# Fitting a nanobody to a WYL domain-containing protein

An aspartate juts from a helix on our target, a WYL domain-containing protein from Hymenobacteraceae. Its carboxylate can accept hydrogen bonds, while neighbouring leucines offer a greasy surface. We approach this site with a 118-residue nanobody, numbering each chain sequentially rather than by an antibody scheme.

Target sequence: MEKDLPLLDAVQEAVAHRKSVRVQYVTDIHEYLTVTAFIKDLHEEETGLVLELATGEQLRFDQLVRVGNVNSSNYDARDFTCDC

Starting nanobody: EVQLVESGGGLVQPGRSLTLSCAASGFLDSKYVIGWYRQAPGKQRELVAAILFSYKFYADSVKGRFTISRDNAKNSIYLQMNSLRPEDTALYYCARRITLYSDSDSVWGQGTQVTVSS

In silico complex, binder last:
Amino acid sequence: MEKDLPLLDAVQEAVAHRKSVRVQYVTDIHEYLTVTAFIKDLHEEETGLVLELATGEQLRFDQLVRVGNVNSSNYDARDFTCDC
Amino acid sequence: EVQLVESGGGLVQPGRSLTLSCAASGFLDSKYVIGWYRQAPGKQRELVAAILFSYKFYADSVKGRFTISRDNAKNSIYLQMNSLRPEDTALYYCARRITLYSDSDSVWGQGTQVTVSS
């Protein structure tokens, strides 16, 4: 399966330039969460690519809904993003 | 700083094969994108194939015909090009990049010409 290339590009850019970015993701219990953080690292594990946030939290790449202004091709982040 | 030198280009007939090589001077961290791009006259430079970690990426136009590989012992990246077509004619560049699509902090070789013609 091909990786979501635009989303991957957004993650790599954030890591390389040490940017704080808005990250929206889905949890294992199907909850959609949004956090603004630095992405410290992107690395490969047996199950796929994993992001490490500056908070110490690790997210699987396949959990991502949106990074910065880039949406995952697998999700419509507009349905889950609050403009409040 | 990493320097990249391409080789293996040439004039070949349609349907034939060619192997491009990219020799790197310096360490190629697996978290960088390393790959091949090409530019035909009058066209924009486009991705051909790339490696990031254990993942390989190919342009749709070359899938099934081209294979990218890396030989860490020789610090080299290869592009095996099979079933070449006239539309594959281009200047082929090896590049190490931070991302697949962004030009930020890219290192490029000088390019090697591939011409596919009768």
């Amino acid at each position: 399966m091909e990786k979501d290339l635009p989303l991957l590009d957004a993650v790599q850019e954030a890591v390389a330039h040490r940017k704080s970015v808005r990250v929206q993701y889905v949890t294992d219990i199907h909850e959609y969460l949004t956090v603004t953080a630095f992405i410290k690292d992107l690395h490969e594990e047996e199950t796929g690519l994993v992001l490490e946030l500056a908070t110490g939290e690790q997210l699987r790449f396949d959990q991502l809904v949106r990074v910065g202004n880039v949406n995952s091709s697998n999700y419509d982040a507009r349905d889950f993003t609050c403009d409040c | 700083e990493v320097q990249l030198v391409e080789s293996g280009g040439g004039l070949v007939q349609p349907g034939r094969s060619l192997t491009l090589s990219c020799a790197a001077s310096g360490f190629l961290d697996s978290k960088y994108v390393i790959g091949w791009y090409r530019q035909a006259p009058g066209k924009q430079r486009e991705l051909v194939a790339a490696i990031l970690f254990s993942y390989k990426f190919y342009a749709d136009s070359v899938k099934g015909r081209f294979t990218i590989s890396r030989d860490n012992a020789k610090n080299s990246i290869y592009l095996q090009m099979n079933s070449l077509r006239p539309e594959d004619t281009a200047l082929y560049y090896c590049a190490r990049r931070i991302t697949l699509y962004s030009d930020s902090d890219s290192v490029w070789g000088q390019g090697t010409q591939v011409t596919v013609s009768s």

All structures and binding outcomes here are computed, not measured.

In the starting model, the binder's CDR3 loop follows the helix, with T99, L100 and Y101 hydrogen-bonding to that aspartate, target D9. CDR2 reaches the adjoining strands, and K31 in CDR1 forms a salt bridge with target D41. Each mutant is built on, and compared with, the baseline: the best design so far.

## The helix and its neighbouring strands

Q: Can L52S+S54Y+I98L+L100F out-bind the starting design?

A: No, it is predicted to fall short. Originally, binder S54 hydrogen-bonds to target E44, while L52, I98 and L100 rest against target L8, A16 and L5, respectively. The mutant cannot be placed reliably. Larger rings at 54 and 100 might crowd the interface, but no change is tested alone.

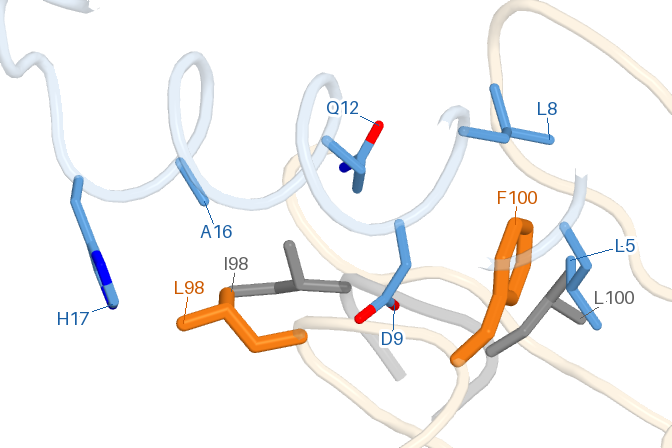
L100F and I98L near target L5, D9, Q12 and A16, with old side chains gray, new ones orange and target residues blue. These views use one predicted model apiece and draw its polar contacts as dashes; the text follows the consensus of the predictions, so the two can differ.

Q: Does L52D disrupt association with the target?

A: Yes, predicted association suffers. Binder L52 leans on target L8, whereas the aspartate version has no dependable binding geometry. A charge beside leucine probably gives up water without gaining a partner.

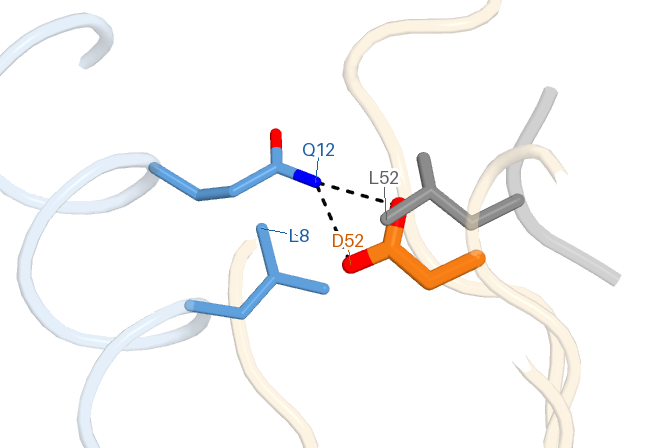
L52D beside target L8 and Q12.

Q: How does F53N+Y101H rate: helps, hurts or neutral?

A: It hurts, by prediction. Binder F53 spreads over target L42, H43, E44 and L49, and Y101 meets target L5 and D9. The new contacts are uncertain, but smaller, more polar side chains plausibly cover these surfaces less well.

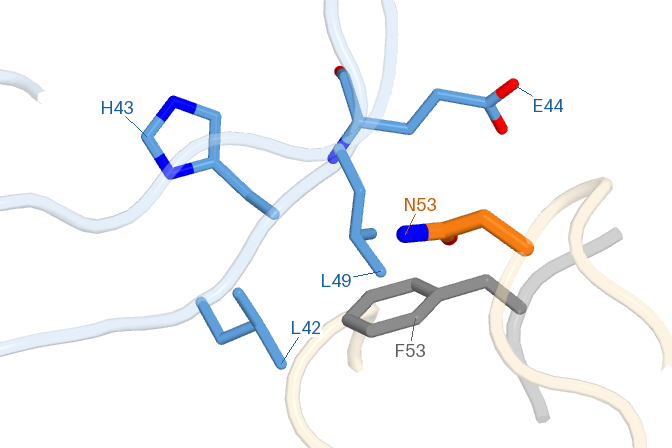
F53N with target L42, H43, E44 and L49.

Q: Is K31V+F53E+L100I an upgrade or a downgrade for binding?

A: A predicted downgrade, with no trustworthy placement. Valine cannot keep the salt bridge to target D41, and glutamate would replace the binder's F53 ring with a negative charge near target E44. Either could mask whatever L100I does beside target L5.

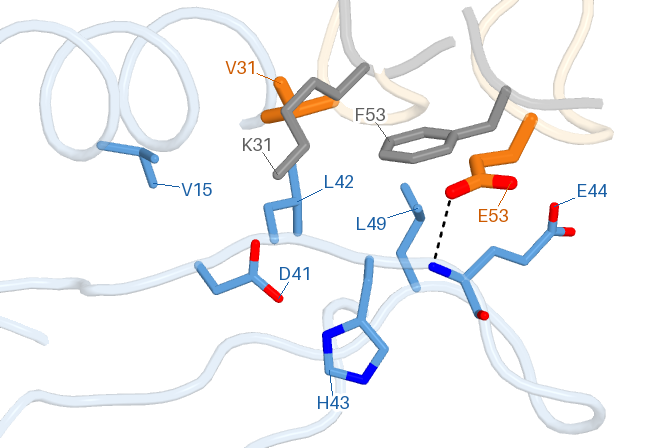
F53E and K31V with target D41, L42, H43, E44 and L49.

Q: Is L52E+F53R+Y55I+I98L harmful or helpful to the complex?

A: Harmful, in the model. Binder Y55 normally lies against target K3, E44 and L49, sharing the strand patch with F53. This mutant removes both rings and puts charges at 52 and 53. Lost hydrophobic cover is a reasonable guess, though its arrangement is unresolved.

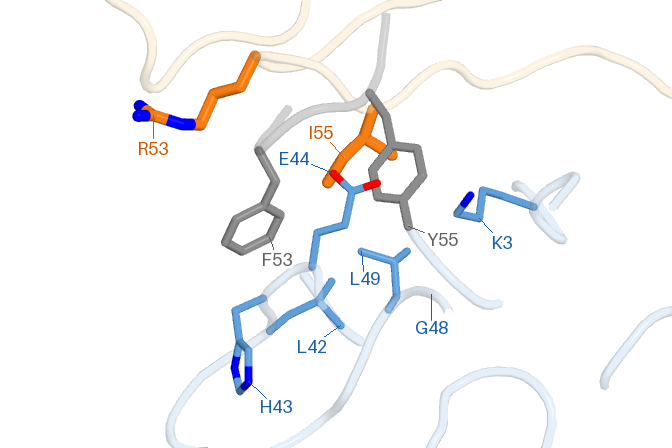
Y55I and F53R near target K3, L42, H43, E44 and L49.

Q: Can K31V+Y55N+T99H+S104K bind better than the baseline?

A: No, its computed binding is weaker. The changes replace the binder's Y55 ring along with its polar partners for target D41, D9 and H17. Without a credible model of the new complex, the blame cannot be divided. The starting design remains the baseline.

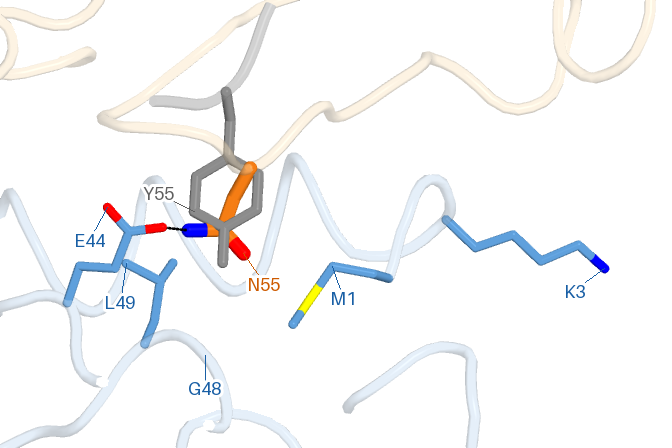
Y55N with target K3, E44 and L49.

## Where CDR2 meets the helix

Q: Does L52V disrupt the binder's hold on the target?

A: No, association is predicted to improve. Valine only grazes target L8 and Q12, where leucine pressed against L8. Elsewhere, binder F57 gains contact with target M1, I98 with target Q12, and S102 hydrogen-bonds to target E13, although L100 loses its backbone bond to D9. A shorter, still nonpolar side chain may let the loops settle differently. L52V is carried forward.

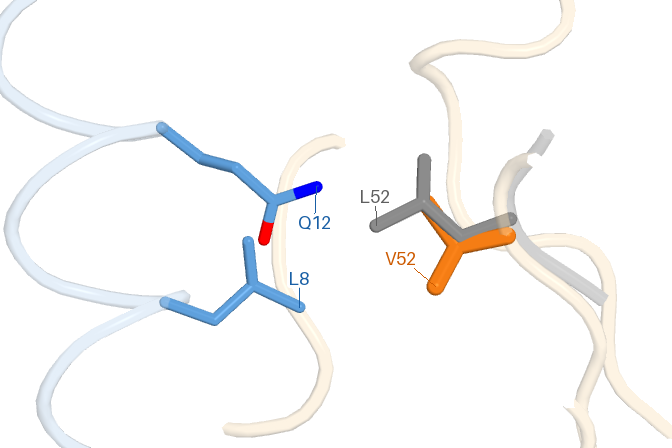
L52V beside target L8 and Q12.

Q: Does S30D+F57Y+I98L+Y101F help, hurt or make no difference?

A: It hurts predicted binding. In the baseline, binder F57 covers target M1, E2 and L5, I98 engages Q12 and A16, and Y101 skims D9, while binder S30 has no lasting partner. The mutant's position is uncertain, so contacts do not explain the loss.

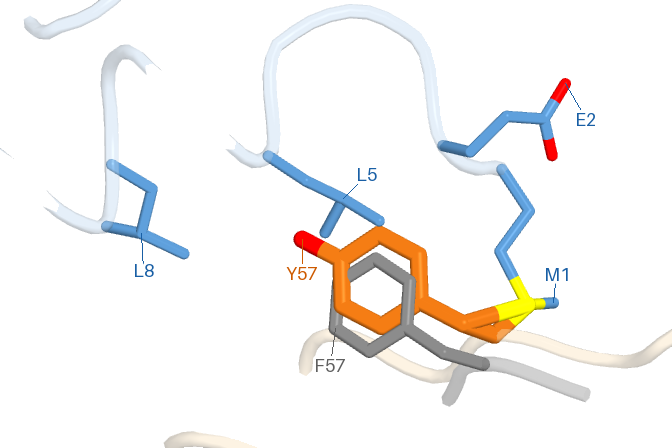
F57Y with target M1, E2, L5 and L8.

Q: Is F57Y+T99V a step up or down?

A: A step down, as modelled. Binder Y57 keeps only L5 of phenylalanine's target partners. V99 still touches target D9 and E13 but lacks the hydroxyl that bonded to D9. Binder L100 and Y101 gain backbone bonds to D9, yet I98 loses its hold on target Q12 and A16. The losses apparently outweigh the gains.

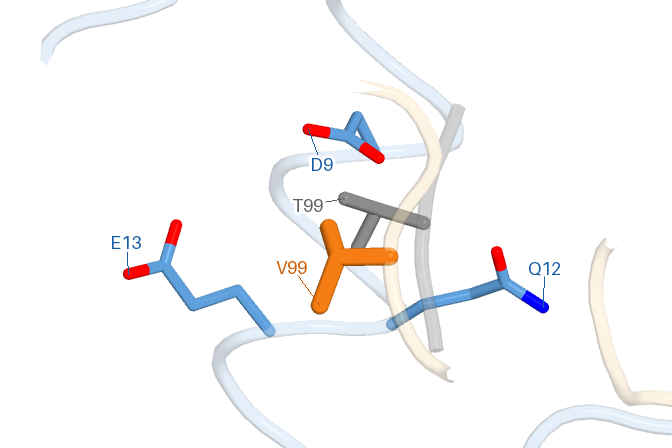
T99V against target D9, Q12 and E13.

Q: Is V52A+F53L helpful or harmful?

A: Very harmful, according to the prediction, and no clear binding mode emerges. Binder V52 was only brushing the helix, whereas F53 spanned the strand patch. Both replacements are nonpolar but smaller, suggesting that greasiness alone is not enough for this pair.

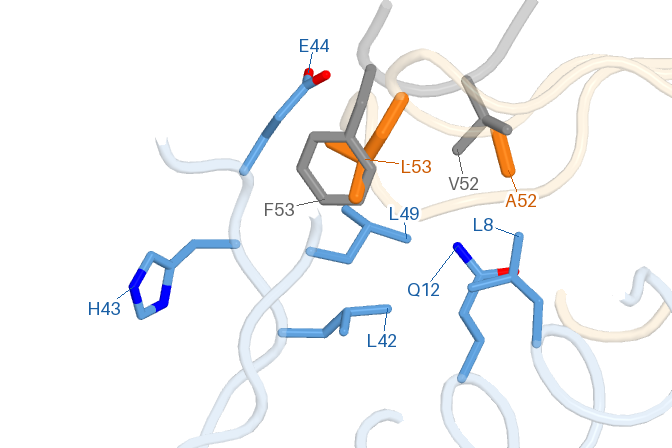
F53L and V52A with target L8, Q12, L42, H43, E44 and L49.

## CDR3 and the residues around it

Q: Can F57Y+L100I+Y101F out-bind the L52V baseline?

A: Yes, it is predicted to. Binder I100 keeps target L5 and adds D9, while F101 settles against target L5 and P6, where tyrosine had only skimmed D9. Both now bond to D9 through their backbones. Binder Y57 narrows its reach to L5, and I98 and S102 lose their hydrogen bonds.

A snugger CDR3 tip plausibly pays for those losses. Each change has appeared in a losing mutant, so a failed combination need not condemn its parts. All three join the baseline.

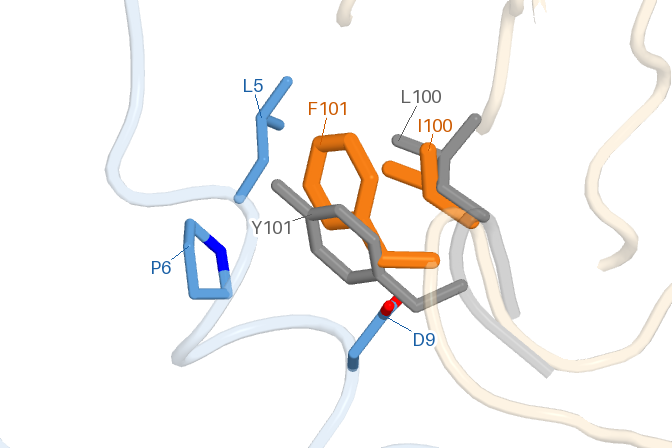
Y101F and L100I with target L5, P6 and D9.

Q: Does T99V alone disrupt association?

A: Yes, modelled binding weakens. Binder T99 now touches target D9 and E13 without a steady hydrogen bond. Valine keeps both and adds Q12, and binder I98 regains target A16. These contacts do not explain the decline, and threonine stays.

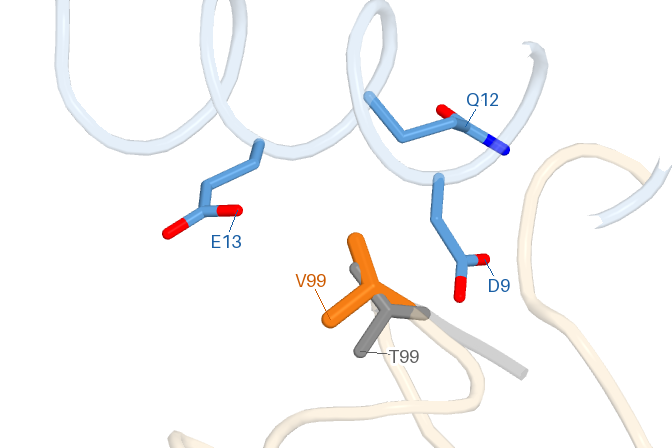
T99V beside target D9, Q12 and E13.

Q: What is the verdict on Y32D+S106A: helps, hurts or neutral?

A: It helps, in the computed complex. Neither binder position has a steady target contact before or after, though binder I98 picks up target A16. The effect may be indirect, perhaps through loop shape. Both changes are kept.

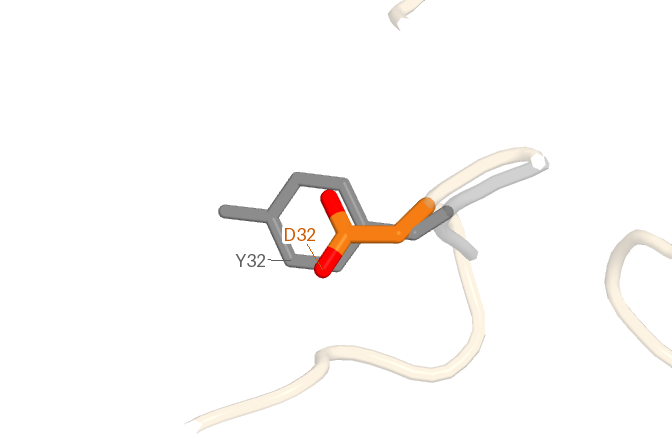
Y32D on the binder, with no target residue close enough to draw.

Q: Is D29S+I34M+R97L+T99V an upgrade or a downgrade?

A: A predicted upgrade. Binder positions 29, 34 and 97 make no steady target contact in either form. V99 reaches target D9, Q12 and E13, where threonine in this baseline meets only D9. Binder I100 gains contact with D9, while I98 lets go of target Q12 and A16, and K31 loses a backbone bond to Q12.

Since T99V alone lost earlier, either its surroundings now suit it or the other changes outweigh its cost. All four are carried forward.

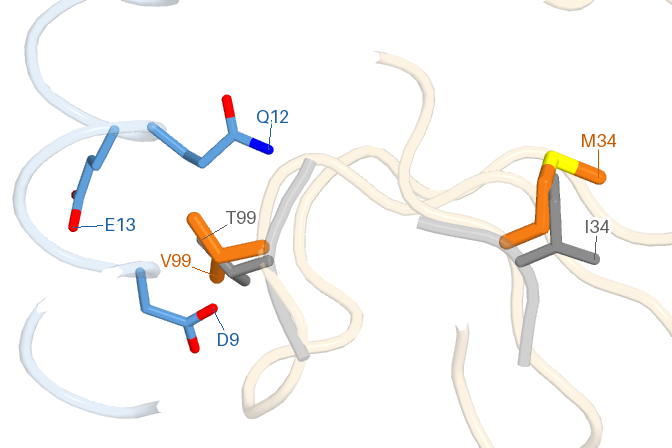
T99V and I34M, with target D9, Q12 and E13.

## The contacts at target D9 and D41

Q: Is K31Y+I100H harmful or helpful to the complex?

A: Harmful, by a wide predicted margin. Tyrosine cannot reproduce the salt bridge to target D41, and histidine puts a polar ring where isoleucine fitted against target L5 and D9. Either may matter, as the mutant cannot be positioned with confidence.

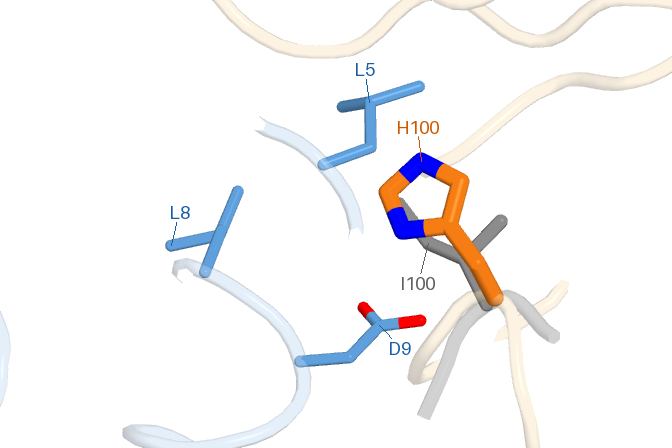
I100H near target L5, L8 and D9.

Q: Can I100L out-bind the baseline?

A: No, it is expected to fall far short. Leucine keeps the contact with target L5 and the backbone bond to D9, but no longer nestles against D9. The two side chains are isomers, so shape is the likely cause: isoleucine branches next to the backbone, which may both fill that space and steady the loop.

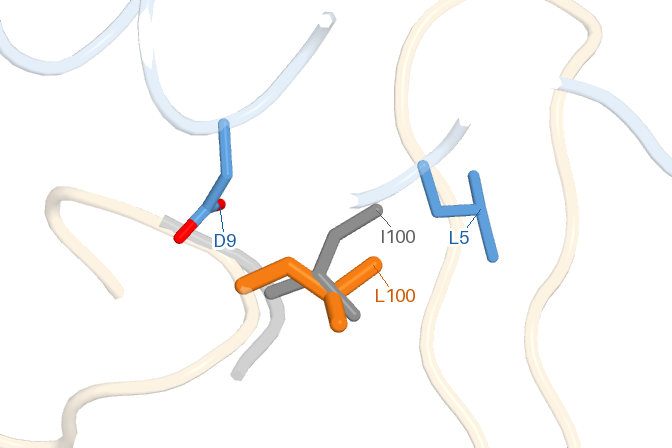
I100L with target L5 and D9.

Q: Does K31Y+I100Y+F101W disrupt association?

A: Yes, severely in the prediction. The binder gives up its charged partner for target D41, and bulkier rings replace the side chains fitted around target L5, P6 and D9. Crowding is plausible, but there is no reliable geometry to confirm it.

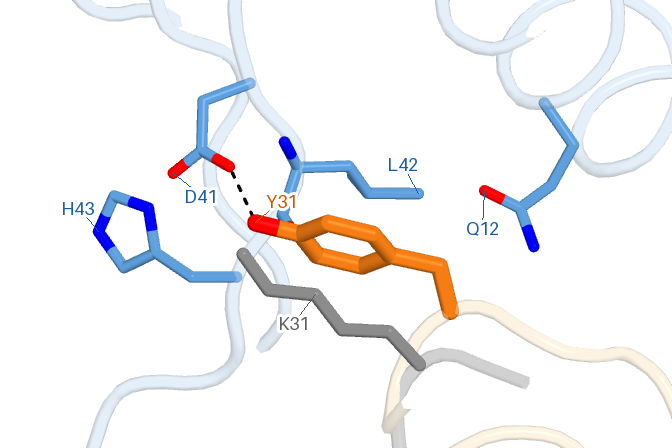
K31Y near target Q12, D41, L42 and H43.

## What this surface wants

The best design is D29S+Y32D+I34M+L52V+F57Y+R97L+T99V+L100I+Y101F+S106A. Its predicted binding is far better than that of the start, with moderate confidence in the modelled interface.

Its sequence: EVQLVESGGGLVQPGRSLTLSCAASGFLSSKDVMGWYRQAPGKQRELVAAIVFSYKYYADSVKGRFTISRDNAKNSIYLQMNSLRPEDTALYYCARLIVIFSDSDAVWGQGTQVTVSS

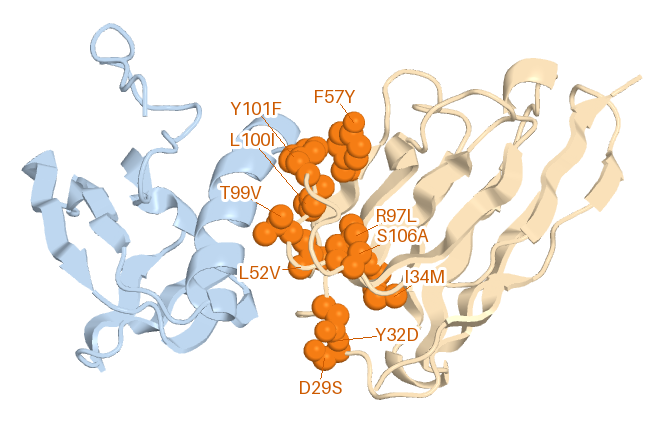
The whole final complex, with the target pale blue, the binder pale orange and side chains that differ from the start as orange spheres.

Along the helix, the predictions favor a hydrophobic CDR3 tip whose backbone hydrogen-bonds to target D9. Isoleucine at binder position 100 has the clearest support, with F101 covering target L5 and P6 and Y57 also meeting L5. V99 lies along target D9, Q12 and E13, but wins only in company.

On the strands, the favored design keeps aromatic F53 over target L42, H43, E44 and L49, small polar S54 bonded to E44, and positive K31 paired with D41. The binder's Y55 ring bridges target L49 and the helix leucines L5 and L8. These four binder positions change only in combinations, so their individual importance is inferred.

At binder position 52, compact, nonpolar valine is preferred. The predictions argue against acidic residues there, against leucine at 100, and, less directly, against replacing the rings at 53 and 55, removing the charge at 31 or putting a ring at 100.